Side-chain edits in a nanobody modelled against YchJ

The target was the UPF0225 protein YchJ from Nitrosophilus labii.

Target sequence: MAPDALTLMKSRYCAYATGKVHYIIKTTHPDNSDYTEDTKRWKEDIALFCKNTDFLKLTVLQFIDGKEEAYVTFSAILSSGELKEKSRFLKKDGKWLYVDGEFN

Starting nanobody, numbered sequentially: QVQLQESGGGLVQAGGSLRLSCAASGSDLSYYASGWYRQAPGKQRELLASISRNGKTKYADSVKDRFTISRDNAKNTVYLQINSLKPEDTAVYYCNSGISVFGRIALPYWGQGTQVTVSS

Modelled complex:
């Protein structure tokens, strides 16, 4: 269990980098716009992404903590290029989960 | 494999509007997030708008008040309404679709693009 949203974000980055597909799904909030009951296909798509992508560098730019809602802004250098996101997290049943991100 | 085909581009005078279409075959777009990008000669490809699997939309600040993304699942088509066009909007417009990772479309399927040219 991640104790805060920053720890959750870092753990999800590592899960993507190591292909831990179940962890990505487990830590995704039901309000996420990509959430789907078709978990078989969702797992396959995440696995394919992880297999085809190298994760080179993660830089945390800002962390806005909160009791029930939090935000992490980061930059990730992937083999496909640079990705910047302000990620939103919500606490559900005592657990931090990833909800969505914004353009950066 | 998903195939995407853009249409609706053309020559338009400044201040005009166009509706771009992105028709898909080979898979159901309702499963994917979709986005519209543009690329002018000598410039990097720019993300303009995206629509999530659930229909949530996001826009780049540069186009937020002028462009509208939408999707018609029955027609398996994503649209971009582009209003109040300016000469600097001249570019090839591309749609893409794929799963979302970190709020971006990953492993995207791309269309071949449609040219938009805005005359002064």
């Amino acid at each position: 269990m991640a104790p805060d949203a920053l720890t959750l974000m870092k753990s999800r980055y590592c899960a993507y980098a190591t292909g831990k597909v179940h962890y990505i799904i487990k830590t995704t909030h039901p309000d996420n716009s990509d959430y789907t009951e078709d978990t078989k296909r969702w797992k396959e798509d995440i696995a394919l992404f992880c297999k085809n992508t190298d994760f080179l560098k993660l830089t945390v730019l800002q962390f806005i903590d909160g009791k029930e809602e939090a935000y992490v802004t980061f930059s990730a250098i992937l083999s496909s290029g640079e990705l910047k996101e302000k990620s939103r997290f919500l606490k559900k049943d005592g657990k931090w989960l990833y909800v969505d991100g914004e353009f950066n | 494999q998903v195939q995407l085909q853009e249409s609706g581009g053309g020559l338009v005078q400044a201040g005009g509007s166009l509706r771009l279409s992105c028709a898909a075959s080979g898979s159901d777009l309702s499963y994917y997030a979709s986005g519209w990008y543009r690329q002018a000669p000598g410039k990097q490809r720019e993300l303009l708008a995206s629509i999530s699997r659930n229909g949530k939309t996001k826009y780049a600040d540069s186009v937020k008040d002028r462009f509208t993304i939408s999707r018609d699942n029955a027609k398996n088509t994503v649209y971009l309404q582009i209003n109040s066009l300016k000469p600097e909007d001249t570019a090839v417009y591309y749609c893409n679709s794929g799963i979302s990772v970190f709020g971006r479309i990953a492993l995207p399927y791309w269309g071949q693009g449609t040219q938009v040219t805005v005359s002064s």

All structures and outcomes were computed, and none was confirmed by experiment.

The first candidate, Tyr32Ile with Ser100Gly, was predicted to bind much worse than its parent, the starting nanobody. Tyr32 in CDR1 had hydrogen-bonded to target Arg41, and Ser100 in CDR3 to target Asp34. Neither replacement side chain could form such bonds, and the candidate could not be placed reliably.

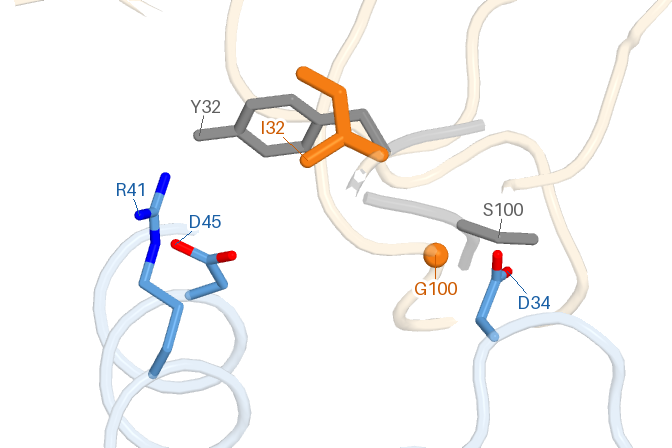
Tyr32Ile and Ser100Gly near target Asp34, Arg41 and Asp45, with old side chains gray, new ones orange and target residues blue. These views use one predicted model apiece and draw its polar contacts as dashes; the description keeps to bonds found in a majority of the models.

Tyr31Ile with Leu107Glu was expected to give a weaker binder. Tyr31 in CDR1 had hydrogen-bonded to target Asp45 and the backbone of target Arg41 and Trp42, while Leu107 in CDR3 had rested against target Leu48 and Phe49. The new pose was uncertain, but a carboxylate probably suited that hydrophobic patch poorly.

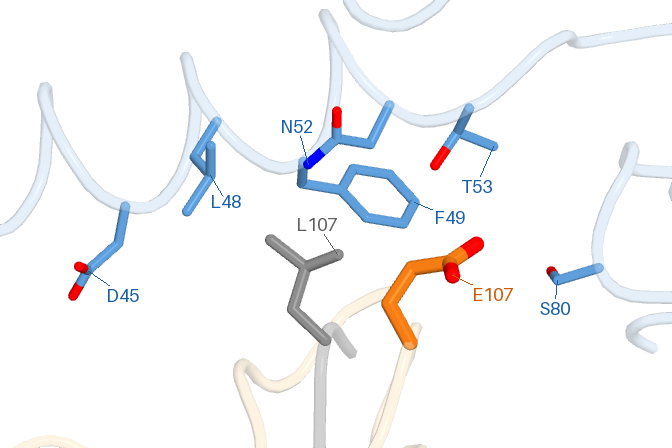
Leu107Glu near target Leu48, Phe49 and Asn52.

Lys56Asn with Gly103Lys was predicted to be strongly deleterious. Lys56 in CDR2 had formed a salt bridge with target Asp100, and the backbone of Gly103 in CDR3 had hydrogen-bonded to target Glu85. No dependable pose emerged, so the lost charge pair could not be separated from the added bulk.

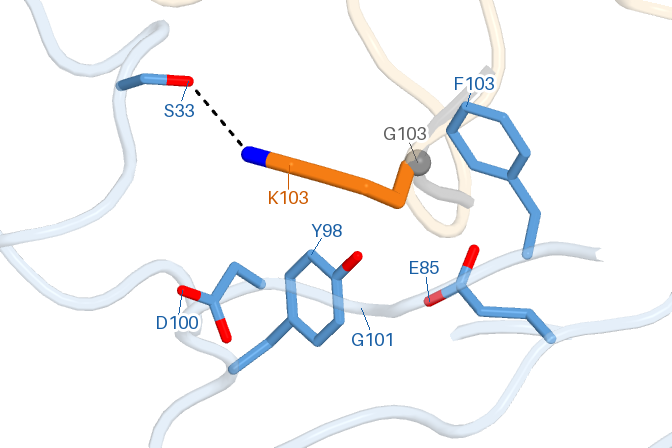
Gly103Lys near target Glu85, Tyr98 and Gly101.

Ser100Arg with Gly103Ser was predicted to bind better, and this candidate became the parent. Arg100 replaced the hydrogen bond to target Asp34 with a salt bridge. Ser103 kept the backbone bond to target Glu85, added one to target Tyr98 and fitted against target Gly101. Charge pairing and a snug fit could each have contributed.

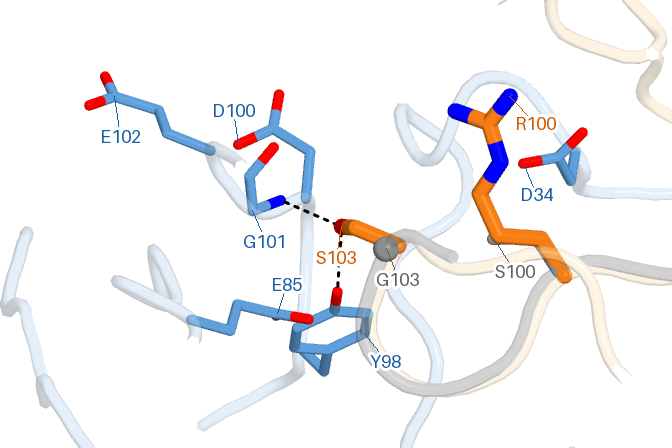
Ser100Arg and Gly103Ser near target Asp34, Glu85, Tyr98 and Gly101.

The candidate carrying Asn54Leu and Ser103Arg was expected to be a far weaker binder, and its placement was unreliable. Asn54 in CDR2 had hydrogen-bonded to the backbone of target Ser33. Leucine lacked the polar amide, while arginine brought a long side chain to where serine had sat close to the target.

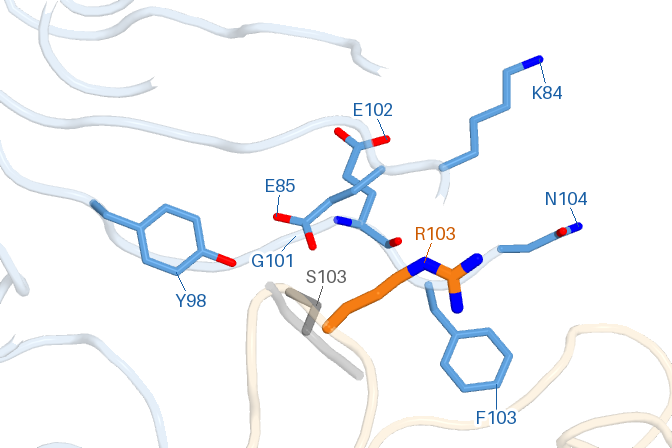
Ser103Arg near target Glu85, Tyr98 and Gly101.

Tyr31Phe with Arg53Lys was predicted to be neutral, and the parent was retained. Phe31 still lay against target Arg41 but lost the hydrogen bonds to target Trp42 and Asp45. In CDR2, Lys53 made only glancing contact where arginine had engaged target Asp34 and Thr36. New contacts from the nanobody's Phe102 to target Phe49 and Phe55 may have offset these losses.

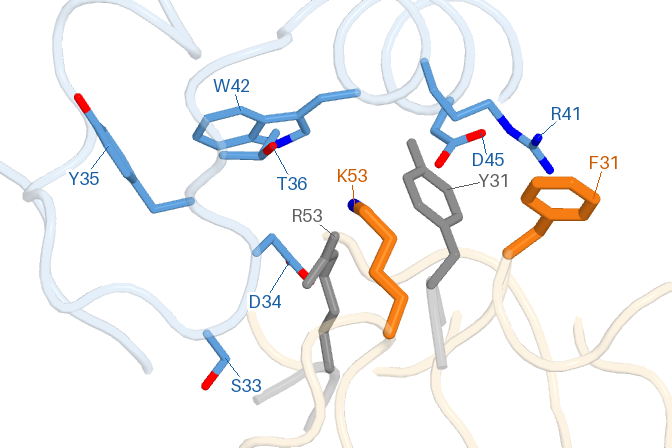
Tyr31Phe and Arg53Lys near target Asp34, Thr36, Arg41, Trp42 and Asp45.

Arg53Phe with Ile99Asn was predicted to bind much worse and yielded no trustworthy pose. The edits removed a positive charge beside target Asp34 and a hydrophobic CDR3 side chain that had touched target Asp45 and Ile46. Either loss might have been responsible.

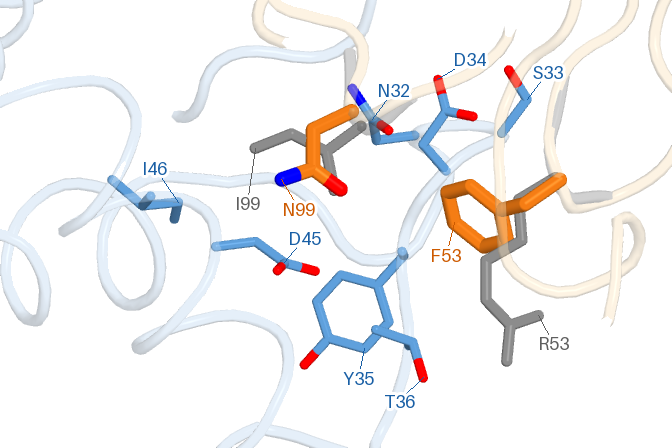
Arg53Phe and Ile99Asn laid onto the parent's pose, near target Asp34, Thr36, Asp45 and Ile46.

For Tyr31Val with Phe102Leu, the prediction was weaker binding. Val31 touched target Arg41 but formed no hydrogen bonds. Phe102 in CDR3 had nestled among target Tyr13, Tyr16, Phe74 and Leu83, whereas leucine reached only target Tyr16 and Leu83, suggesting that it underfilled this aromatic pocket.

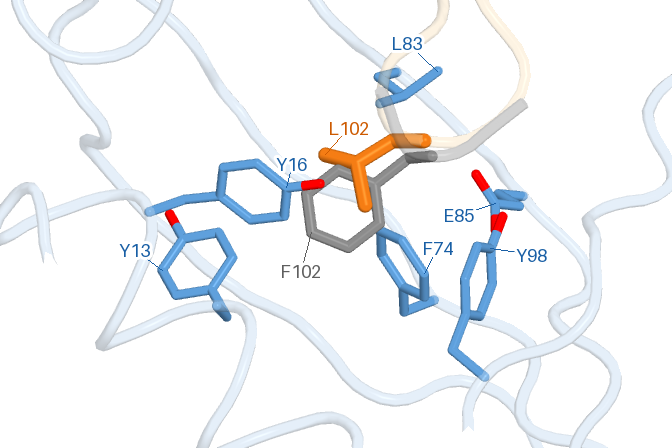
Phe102Leu near target Tyr13, Tyr16, Phe74 and Leu83.

Asn54Ala with Phe102Arg was predicted to be highly deleterious. Alanine removed the amide beside target Ser33, and arginine put a charge in place of the ring in the pocket. Burying that charge would probably be costly, although the pose was too uncertain to show it.

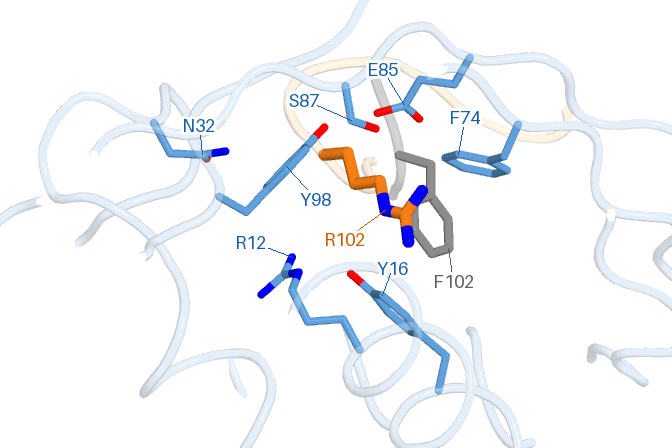
Phe102Arg near target Tyr16, Phe74, Glu85 and Tyr98.

Asn54Asp with Arg104His was expected to make a weaker binder. Asp54 still touched target Ser33, but both it and the nanobody's Ser52 lacked the earlier hydrogen bonds to that residue. His104 in CDR3 stayed against target Leu83 and gained a bond to the backbone of target Lys84. The CDR2 losses seemed the likelier cause.

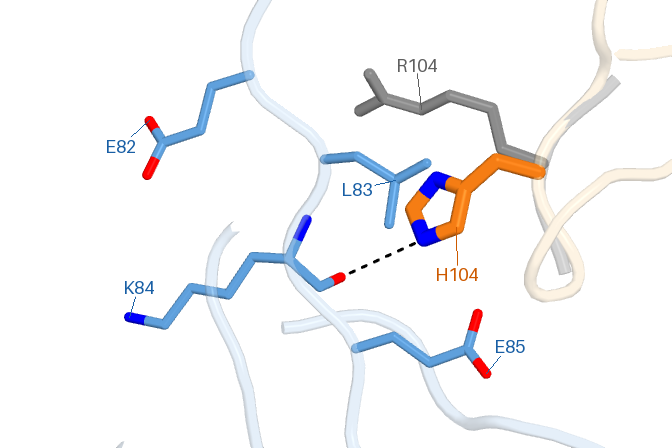
Arg104His near target Leu83 and Lys84.

The next candidate, Tyr31Leu with Ser103Arg, was predicted to bind worse. Leu31 made no lasting target contact. Arg103 spread across target Glu85 and Gly101 through Phe103 but lost the backbone bond to target Tyr98, and the nanobody's Arg100 no longer lay against target Asp34. Arginine could thus be accommodated at position 103, but its added contacts apparently did not cover the losses.

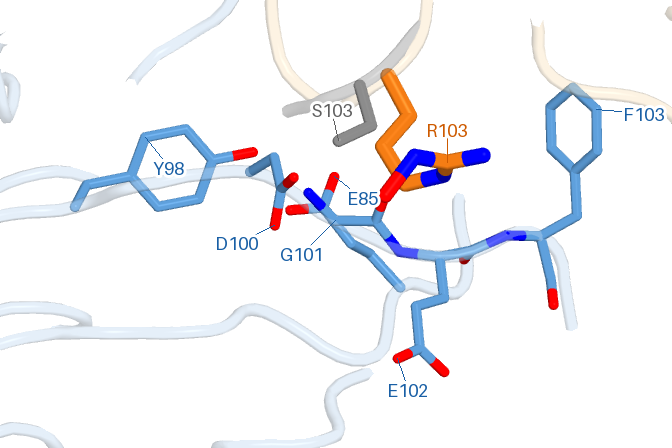
Ser103Arg near target Glu85, Tyr98, Gly101, Glu102 and Phe103.

Ser27Thr with Ile99Thr was predicted to be deleterious. In CDR1, Thr27 lost serine's hydrogen bond to target Arg41. The smaller, more polar Thr99 still touched target Asp45 but no longer reached target Ile46, possibly loosening the fit against that helix despite new contacts elsewhere.

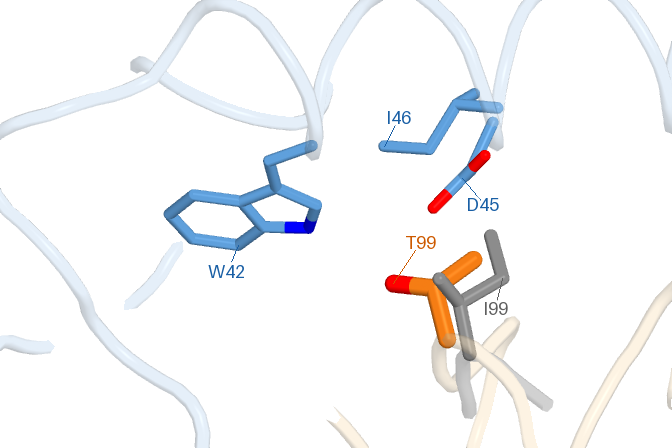
Ile99Thr near target Trp42, Asp45 and Ile46.

Tyr59His with Phe102Trp was expected to give a stronger binder and was carried forward as the parent. Tyr59 in CDR2 had only grazed target Phe103, and histidine made no persistent contact. Trp102 kept all of phenylalanine's pocket contacts and added target Phe55, Glu85 and Tyr98. Fuller occupation by the larger ring was the probable explanation, though the edit was not tested alone.

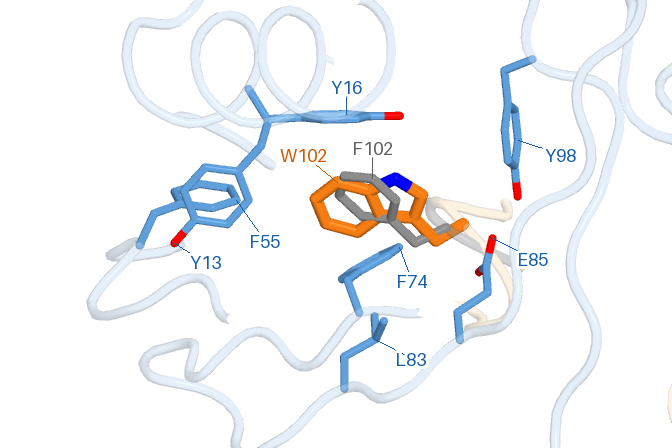
Phe102Trp among target Tyr13, Tyr16, Phe55, Phe74, Leu83, Glu85 and Tyr98.

The candidate with Ile99Phe and Ala106Trp was predicted to bind worse. Both CDR3 side chains kept their contacts and reached further, Phe99 to target Trp42 and Trp106 beyond target Phe49 to Leu78 and Ser80. However, the nanobody's Leu107 left target Phe49, its Ser52 lost a bond to target Asp34, and its Lys56 approached the like-charged target Arg88. The added bulk may have shifted the interface.

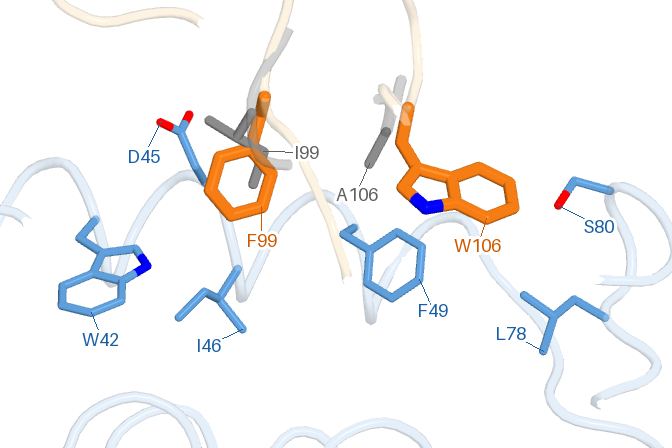
Ile99Phe and Ala106Trp near target Trp42, Ile46, Phe49, Leu78 and Ser80.

Weaker binding was expected for Ser52Val with Lys58Glu, both in CDR2. Valine lacked the hydroxyl for hydrogen bonding to target Ser33 and Asp34, and glutamate lost lysine's bond to the backbone of target Gly101. The salt bridge from the nanobody's Lys56 to target Asp100 also disappeared. A negative charge was probably ill suited to this acidic stretch.

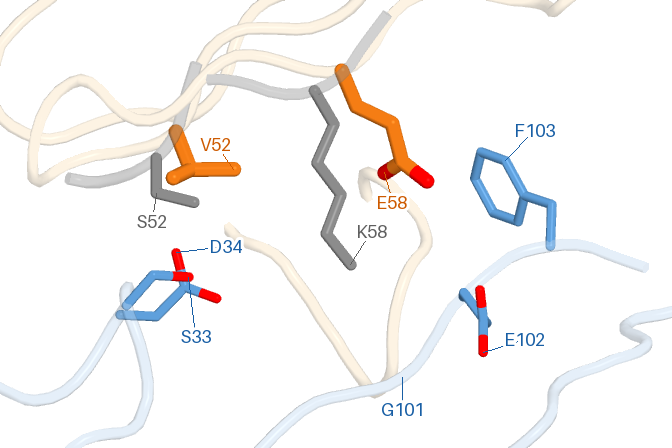
Ser52Val and Lys58Glu near target Ser33, Asp34, Gly101 and Phe103.

Ser27Tyr with Arg104Tyr was predicted to be beneficial, and both edits were kept. Tyr27 gave up the hydrogen bond to target Arg41, while Tyr104 stayed against target Leu83 and gained a bond to the backbone of target Lys84. Histidine had made the same contacts in a candidate predicted to be weaker, and here the nanobody's Tyr31 and Ile99 lost contacts with target Asp45 and Ile46, respectively. The contacts therefore did not fully explain the gain.

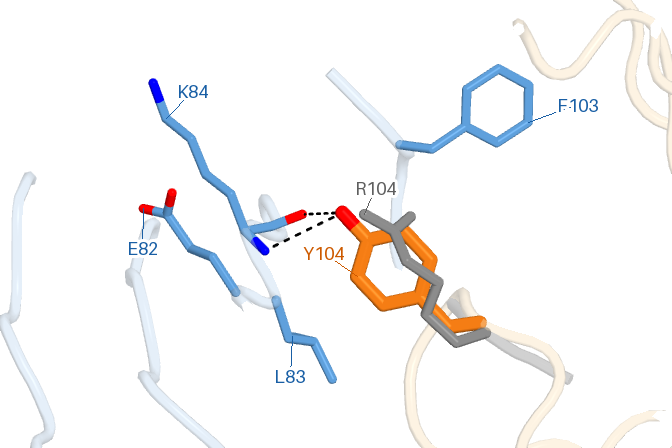
Arg104Tyr near target Leu83 and Lys84.

This candidate was the best overall, combining Ser27Tyr, Tyr59His, Ser100Arg, Phe102Trp, Gly103Ser and Arg104Tyr. It had a confidently modelled interface and was predicted to bind far better than the starting nanobody.

Final nanobody: QVQLQESGGGLVQAGGSLRLSCAASGYDLSYYASGWYRQAPGKQRELLASISRNGKTKHADSVKDRFTISRDNAKNTVYLQINSLKPEDTAVYYCNSGIRVWSYIALPYWGQGTQVTVSS

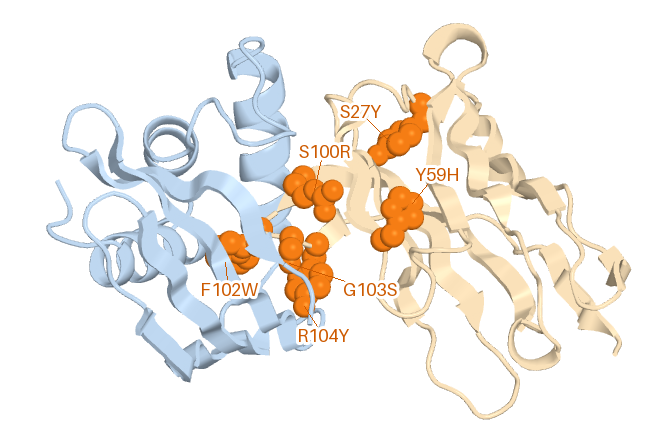
The final complex, with the target pale blue, the nanobody pale orange and side chains that differ from the start shown as orange spheres.

Because edits came in pairs, preferences at single positions remained inferences. In CDR3, the predictions favored a large aromatic at 102, best of all tryptophan, in the pocket around target Tyr13, Tyr16 and Phe74. They also favored arginine at 100 opposite target Asp34, a small serine at 103 beside target Glu85, and possibly tyrosine at 104. Retaining Ile99, Ala106 and Leu107 was preferred along the target helix bearing Asp45, Leu48 and Phe49.

Elsewhere in the nanobody, the predictions favored aromatic rings at 31 and 32 against target Arg41, polar Ser52 and Asn54 at target Ser33, and positive side chains at 53, 56 and 58 near the target's acidic residues. They argued against aliphatic replacements at 31, a smaller or charged residue at 102, long basic side chains at 103, acidic residues at 54, 58 or 107, and added bulk at 99 and 106 together.